# Editing an antibody Fv against holo-[acyl-carrier-protein] synthase

The target was holo-[acyl-carrier-protein] synthase from Bacillales.

Target sequence: MIYGIGHDVLEISRMAHILAGKYADAFLNRVLTPAERELAVERKGRLAEFVAGRFAAKEAITKAFGCGIGQIIGFSDMEILPEPGGKPVVYLSSSAWDRLRLPNTGDSNYSIHLSITHQPNIASAFVIVEYKET

Starting Fv, numbered sequentially along each chain: VH: EVQLVQSGAEVKKPGESLKISCKGSGYKFTHYVIGWVRQMPGKGLEWMGLIRIINSRIEYSPSFQGQVTISADKSITTAYLQWSSLKASDTAMYYCARTEQPRWYHMDSWGQGTLVTVSS VL: DIVMTQTPLSSPVTLGQPASISCRSSQSLSPSLQQNLFSWLQQRPGQPPRLLIYEVSKRASGVPDRFSGSGAGTDFTLKISRVEAEDVGVYYCMQVRRGIYTFGGGTKVEIK

Backbone model:
């Protein structure tokens, strides 16, 4: 059963502008987890594209849960890492799961599915949160 | 109170199989990561690998890839470390530890350890 | 492959005197990665390891303020301002890089 759907679209040039400014490091530290920042180093020629995709993905995740990025789910509560072959996998912190207070008792009935697409100037992320009765 | 309780000491012969356990309590087991650490007699700590309980994704240290199997059973809040064929060089203390990735990566709670002795 | 080199291997210390333990990583991390990915562990005799310092300099719950951590780049330091009898044990540095956990070789602190 679909619990929620989230989508976000972001201009990559907007990220490029932020990353060229004096607050770039503070922004990266706020938006990306340590493991994501390691991936960002590997993508140095496409940093703005990478960050735009992750930002859009994190916005889409919180939209799918029906909240915004904030006190319930913060940037550091979400980590998006590739599997072998490049498929993005979403990891949500236990603290964020607790704060969501989802209607379920004691097991992992929720799955987060994510797709990220880039155009030359646009990043787009689409999220489905799936709920499965056990 | 967060607890990781490991199975008791094992004495085995080379070639035998073994599965040791780490039972978590006092927290929501499925939302955390369990890692395994080896300490050979008189030696330091070696990271063996981890399992992300929520989706059963496993990552092994390159040194231990193919040497052990990490698994978990969510229904009894237990993680496992398993050998199909023990060697004398597997004699060591084995610890489990948990972490709340992605929020942090440090190991904030440790099991008491399981001593495994493999001798002819 | 990251190598974590600790010095000294053994640190005999008179009670009440300071101790300093160094850990050098074979690879540098960015300052923000270092803060989230570098820790110190304490292992008292006959006990499992316990978290002492995380994010380079933050003390874990229940850790006395005589313990402090610092460092940047490839070089990290754990200091004990006044060694007490319960501080006897082996101290390990630890870092996480690309999902891989690496420990230092350990430093034994003992009372002379």
């Amino acid at each position: 059963m679909i619990y929620g759907i989230g989508h976000d679209v972001l201009e990559i040039s907007r990220m490029a502008h932020i990353l060229a400014g004096k607050y770039a490091d503070a922004f990266l530290n706020r938006v990306l987890t340590p493991a994501e920042r390691e991936l960002a180093v590997e993508r140095k020629g496409r940093l703005a594209e990478f960050v735009a995709g992750r930002f859009a993905a994190k916005e889409a995740i919180t939209k799918a849960f029906g909240c915004g990025i904030g006190q319930i789910i913060g940037f550091s509560d979400m980590e998006i890492l590739p599997e072998p072959g490049g498929k993005p996998v979403v990891y949500l912190s236990s603290s964020a799961w607790d704060r969501l207070r989802l209607p379920n008792t004691g097991d992992s009935n929720y799955s987060i599915h994510l797709s990220i697409t880039h155009q030359p100037n646009i990043a787009s992320a689409f999220v489905i949160v799936e709920y499965k009765e056990t | 109170e967060v607890q990781l309780v490991q199975s008791g000491a094992e004495v085995k012969k080379p070639g035998e199989s073994l599965k040791i356990s780490c039972k978590g309590s006092g927290y929501k087991f499925t939302h955390y990561v369990i890692g395994w650490v080896r300490q050979m007699p008189g030696k330091g700590l070696e990271w063996m690998g981890l399992i992300r309980i929520i989706n059963s994704r496993i990552e092994y240290s390159p040194s231990f890839q193919g040497q052990v199997t990490i698994s978990a059973d969510k229904s009894i809040t237990t993680a496992y470390l398993q050998w199909s064929s023990l060697k004398a060089s597997d004699t060591a203390m084995y610890y489990c530890a948990r972490t709340e990735q992605p929020r942090w990566y440090h190991m904030d709670s440790w099991g008491q350890g399981t001593l495994v002795t493999v001798s002819s | 492959d990251i190598v974590m080199t600790q010095t000294p291997l053994s640190s005999p210390v008179t009670l009440g005197q300071p101790a300093s333990i160094s850990c050098r990583s074979s690879q540098s991390l960015s300052p923000s990665l270092q803060q989230n990915l570098f820790s110190w562990l304490q292992q008292r005799p006959g006990q499992p390891p316990r978290l002492l310092i995380y994010e380079v300099s933050k003390r874990a719950s229940g850790v006395p303020d005589r313990f402090s951590g610092s460092g940047a780049g490839t070089d990290f330091t754990l200091k004990i301002s006044r060694v007490e009898a319960e501080d006897v044990g082996v101290y390990y540095c630890m870092q996480v890089r690309r999902g891989i956990y690496t420990f230092g070789g350990g430093t034994k602190v003992e009372i002379k």

Nothing was measured in a laboratory: every structure was computed, and every effect was judged from the predicted interface.

## Round 1: VH R103S

Modelled in complex with the target, the VH R103S variant appeared to be a much stronger binder than the starting design. In CDR-H3, the arginine had formed a salt bridge with target D77 but lay close to the positive charge of target R99. Serine instead hydrogen-bonded to target E79 through both backbone and side chain. Elsewhere, VH H31 gained hydrogen bonds to target S94 and D107, while VH Y32 and E100 lost theirs around target S94 and S95. Relief of charge repulsion probably contributed, and this variant became the baseline.

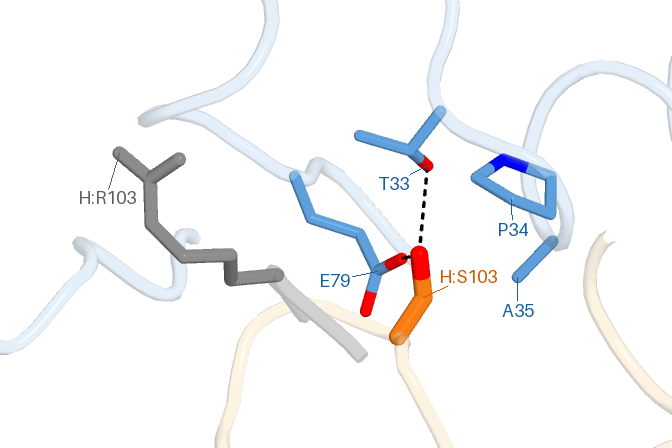
VH R103S near target P34 and E79, with the old binder laid onto the new pose, the old side chain gray, the new one orange and target residues blue. The close-ups each come from a single predicted structure, whose polar contacts are dashed; the text counts only contacts that most of the models share.

## Round 2: VH R52L

The modelled complex suggested that VH R52L greatly loosened binding relative to the baseline. This CDR-H2 arginine had rested against Y91, on a target strand, whereas the leucine variant could not be placed reliably. Leucine may have lacked the reach to engage the ring. The edit was dropped.

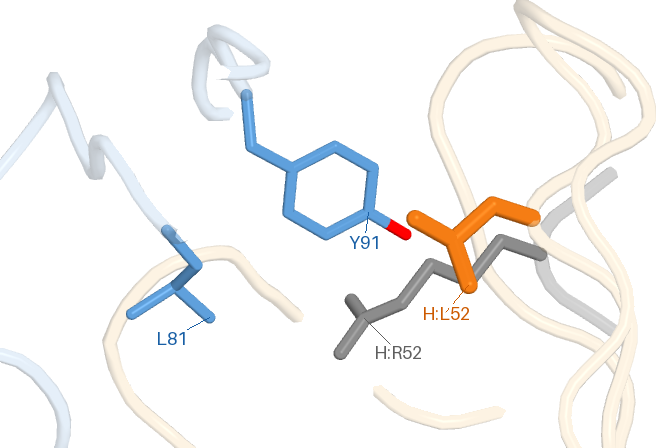
VH R52L with target L81 and Y91.

## Round 3: VH P102H

In the VH P102H variant, predicted recognition of the target was about equal to that of the baseline. The CDR-H3 proline had contacted target D77, E79 and S93. Histidine kept these neighbours, reached target Y91 and L92, and hydrogen-bonded to the backbone of target S76. The extra contacts brought no evident benefit, so proline stayed.

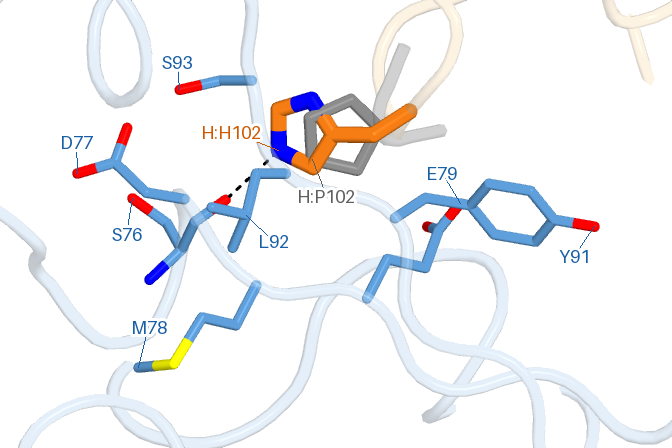
VH P102H among target S76, D77, E79, Y91 and S93.

## Round 4: VH R52S

The VH R52S form was predicted to grip the target far less tightly. Where arginine had lain against target Y91, serine left the model without a dependable pose. Its small side chain was presumably unable to cover the ring, and the baseline was kept.

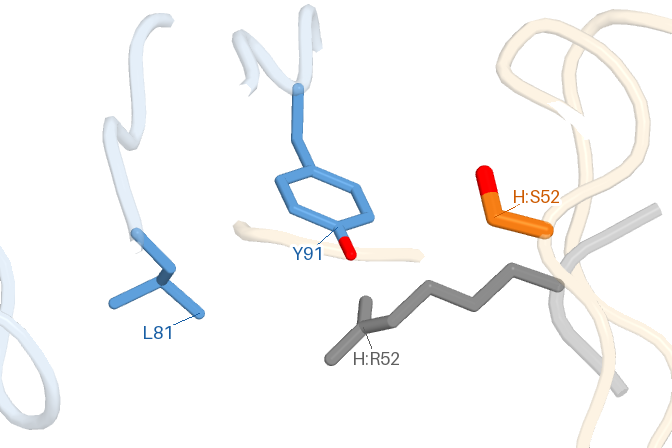
VH R52S beside target L81 and Y91.

## Round 5: VH S103N

VH S103N was computed to be roughly affinity-neutral. Serine's hydrogen bonds to target E79 gave way to one between asparagine and the backbone of target S76. This tolerance suggested that the gain in round 1 owed more to removing arginine than to serine's particular bonds. Serine remained in the baseline.

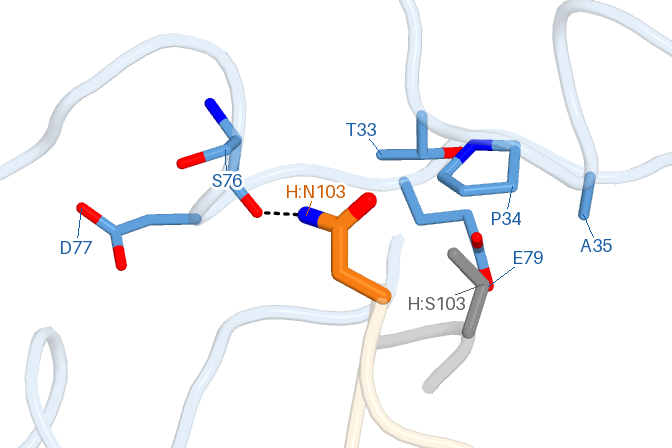
VH S103N near target S76, D77 and E79.

## Round 6: VH R52D

For VH R52D, the predicted outcome was a large loss of affinity. A short, negative side chain replaced the long, positive one that had met target Y91, and no reliable arrangement of the complex emerged. A carboxylate is generally a poor partner for an aromatic face, which may have mattered here. Arginine was retained.

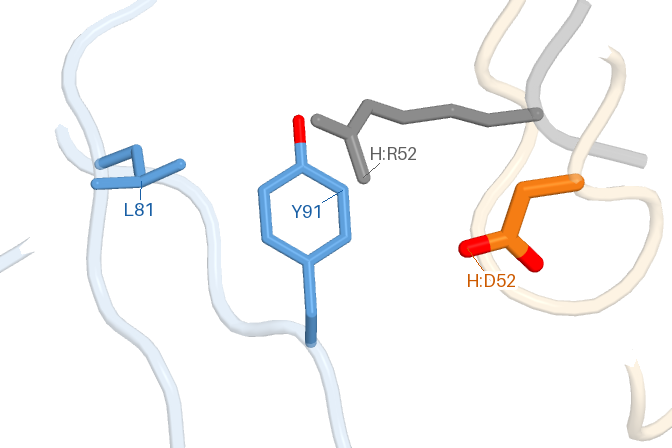
VH R52D with target L81 and Y91.

## Round 7: VL L37W

The VL L37W variant, modelled with the target, seemed a weaker binder. The CDR-L1 leucine had touched P34 on a target helix, and tryptophan touched both target P34 and A35. However, VH H31 lost its hydrogen bond to target S94, so the bulky ring may have shifted the fit elsewhere. The edit was set aside.

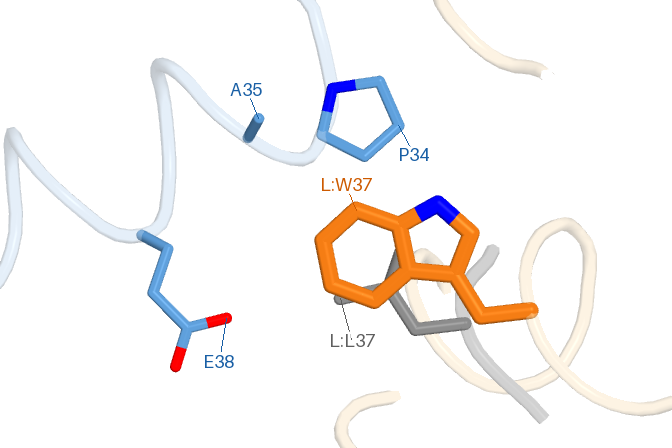
VL L37W beside target P34, A35 and E38.

## Round 8: VH R52F

Modelling suggested that VH R52F loosened binding compared with the baseline. Like arginine, phenylalanine lay against target Y91, and the penalty was smaller than with leucine, serine or aspartate. A broad, flat side chain apparently replaced part of arginine's contribution. The baseline stood.

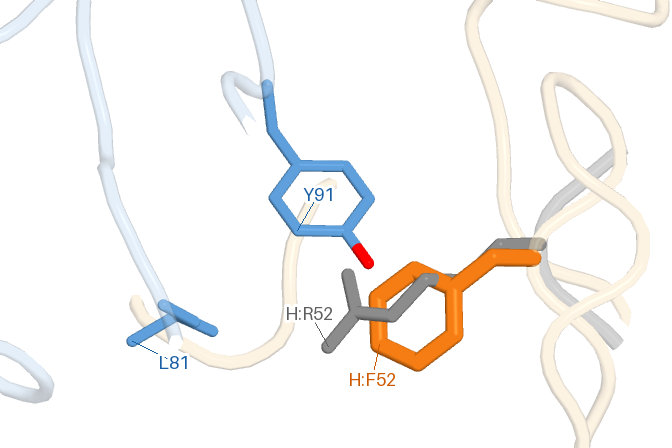
VH R52F near target L81 and Y91.

## Round 9: VH I54Q

In the VH I54Q variant, predicted recognition of the target improved over the baseline. The CDR-H2 isoleucine had made a nonpolar contact with target W97. Glutamine instead met target Y91 and hydrogen-bonded to the backbone of target V90, its amide plausibly satisfying an exposed polar group on that strand. Target D107 also exchanged a hydrogen bond from VH T30 for a salt bridge with VH K28. The edit joined VH R103S in the baseline.

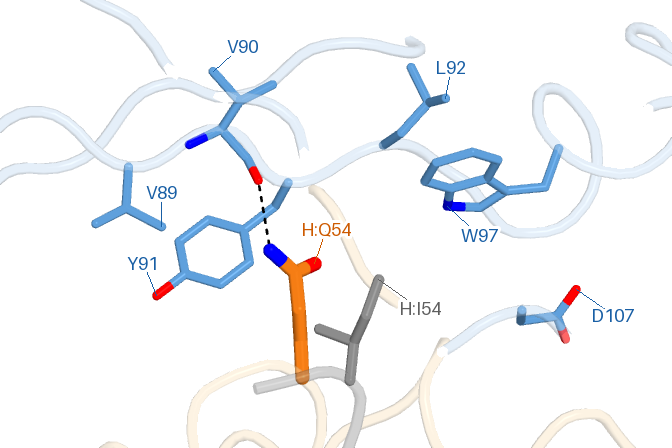
VH I54Q with target V90, Y91 and W97.

## Round 10: VH H31Y

The VH H31Y form was expected to hold the target less tightly. In CDR-H1, tyrosine preserved histidine's packing against target S94 and W97 but lost its hydrogen bonds to target S94 and D107. New bonds from VH Y32 and E100 to target S94 apparently did not compensate, and the edit was dropped.

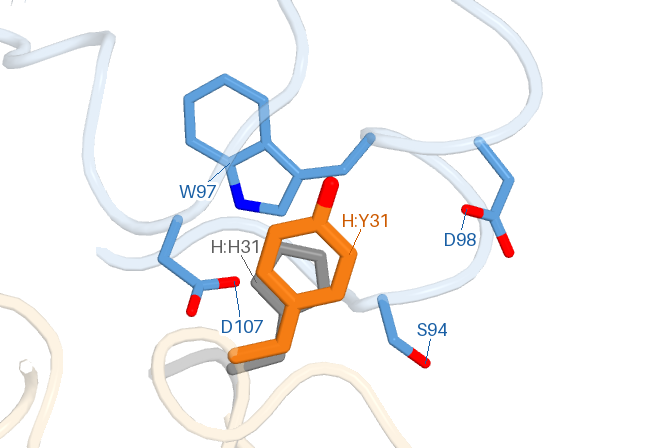
VH H31Y among target S94, W97, D98 and D107.

## Round 11: VH P102Y

In the computed complex, VH P102Y was a strongly affinity-reducing edit. Tyrosine kept proline's contacts with target E79 and S93 but lost target D77, while VH Q54 lost its hold on target V90 and Y91. Since histidine had been tolerated on the earlier baseline, the larger ring may have exceeded the available room and displaced CDR-H2. Proline stayed.

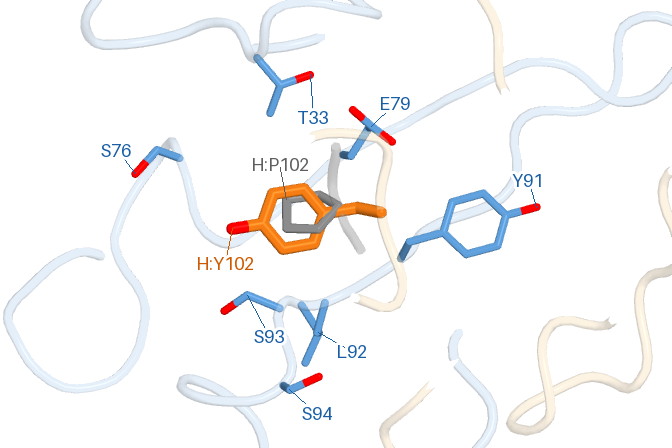
VH P102Y near target E79, Y91 and S93.

## Round 12: VH N55W

For VH N55W, the prediction was a loss of affinity. The CDR-H2 asparagine had touched and hydrogen-bonded to target Y91. Tryptophan spread across target V89, Y91, Y110, S111 and I112 and bonded to the backbone of target V90. Losing the hydrogen bond to target Y91, or the salt bridge from VH K28 to target D107, may have outweighed this wider contact. The edit was not kept.

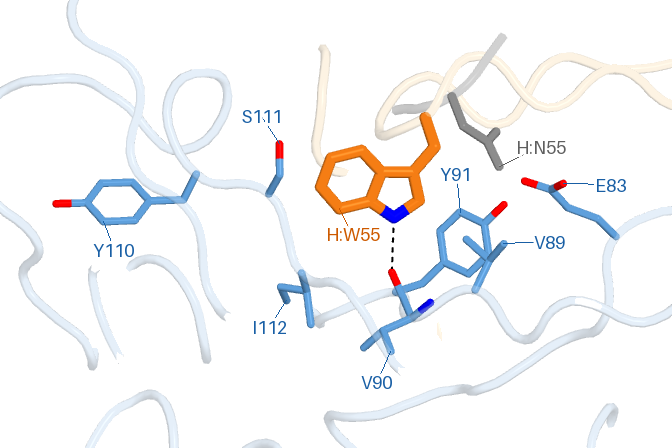
VH N55W with target V89, V90, Y91, Y110 and I112.

## Round 13: VH R52K

Modelled on the target, the VH R52K variant appeared to bind more weakly. Lysine preserved both the positive charge and the contact with target Y91, so the contacts did not explain the loss. Arginine's flat guanidinium group may have suited the ring better. The baseline was unchanged.

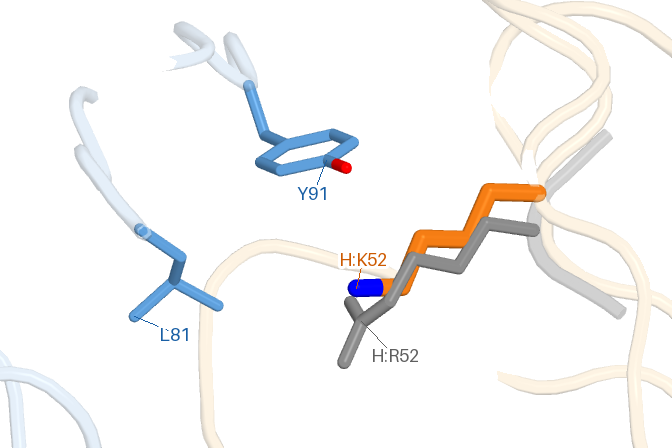
VH R52K beside target L81 and Y91.

## Round 14: VH Q101F

The model indicated that VH Q101F greatly loosened binding. The CDR-H3 glutamine had touched target Y91, and phenylalanine added target L92 and S93. Although VH R52 gained a salt bridge with target E79, VL R97 lost its bridge with target E38, and VH Q54 parted from target Y91. The rigid ring may have unsettled both chains, and glutamine was retained.

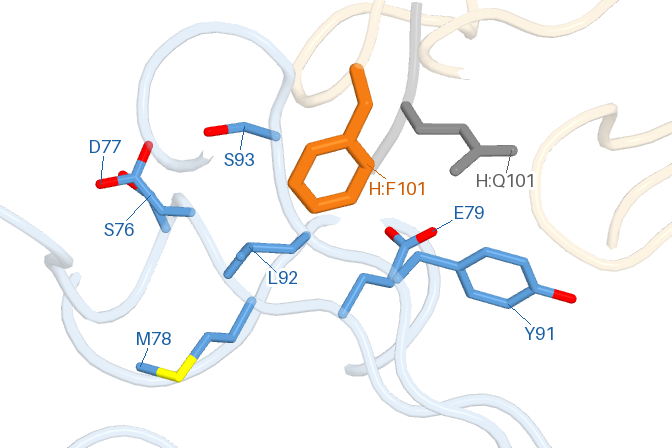
VH Q101F among target E79, Y91, L92 and S93.

## Round 15: VH R52S

With VH R52S, now made on the baseline carrying VH Q54, predicted recognition of the target was poorer. Serine only grazed target Y91, against which arginine had packed. The hydrogen bonds of VH Q54 and N55 moved to the backbones of target L92 and V90, respectively. These alternatives may explain why the loss was milder than in round 4. The edit was again dropped.

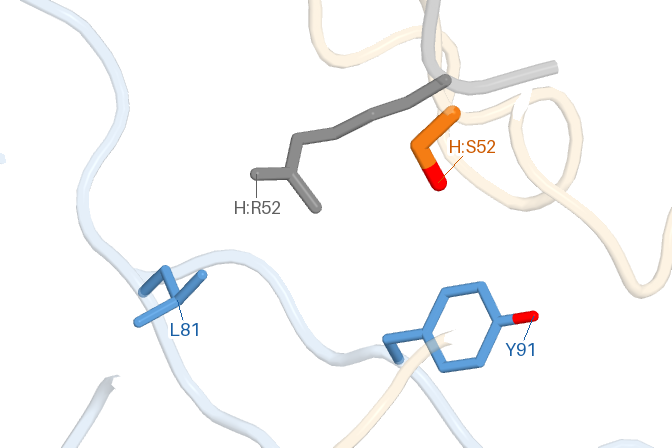
VH R52S with target L81 and Y91.

## Round 16: VH H31R

The VH H31R form was predicted to grip the target more tightly. Arginine kept histidine's packing against target S94, W97 and D107, hydrogen-bonded to both the side chain and backbone of target S94, and formed salt bridges with target D98 and D107. VH K28 lost its own bridge to target D107. A long, positive hydrogen-bond donor probably suited this acidic helical patch better than histidine or tyrosine, and the edit was kept.

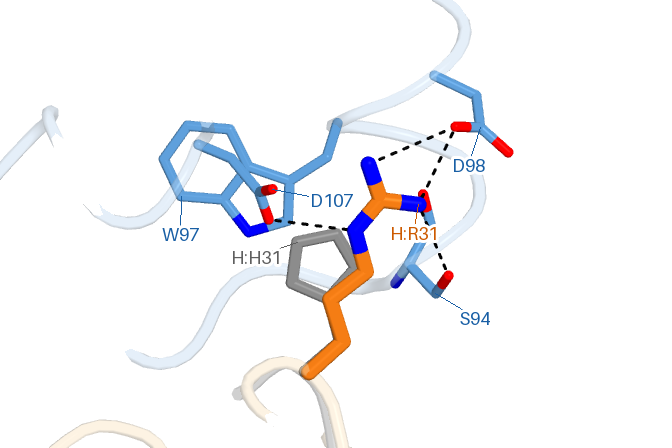
VH H31R near target S94, W97, D98 and D107.

## What the target wants from a binder

The best design combined VH R103S, I54Q and H31R. It had a confidently modelled interface and was predicted to bind far better than the starting Fv.

Final sequence: VH: EVQLVQSGAEVKKPGESLKISCKGSGYKFTRYVIGWVRQMPGKGLEWMGLIRIQNSRIEYSPSFQGQVTISADKSITTAYLQWSSLKASDTAMYYCARTEQPSWYHMDSWGQGTLVTVSS VL: DIVMTQTPLSSPVTLGQPASISCRSSQSLSPSLQQNLFSWLQQRPGQPPRLLIYEVSKRASGVPDRFSGSGAGTDFTLKISRVEAEDVGVYYCMQVRRGIYTFGGGTKVEIK

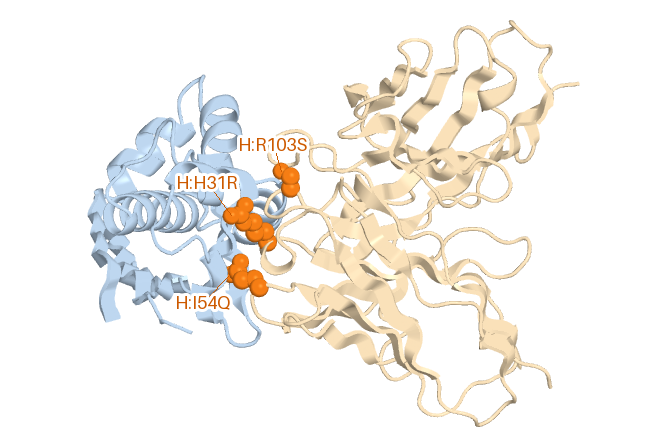
The whole final complex, with the target pale blue, the binder pale orange and the side chains changed by VH H31R, I54Q and R103S as orange spheres.

The predictions favoured arginine at VH 31, facing target D98 and D107, and a compact, uncharged polar residue at VH 103, where arginine had approached target R99. Around target Y91, they favoured arginine at VH 52 over every replacement tried, together with the amides of VH Q54, N55 and Q101. Proline or histidine served at VH 102. On the light chain, VL L37 covered target P34, while VL R97 and R98 paired with target E38 and E42, although neither arginine was tested by an edit.

The predictions disfavoured tyrosine at VH 31 or 102, tryptophan at VH 55 or VL 37, and phenylalanine at VH 101. Matching the target's charges and hydrogen-bonding groups was favoured over simply touching more of its surface.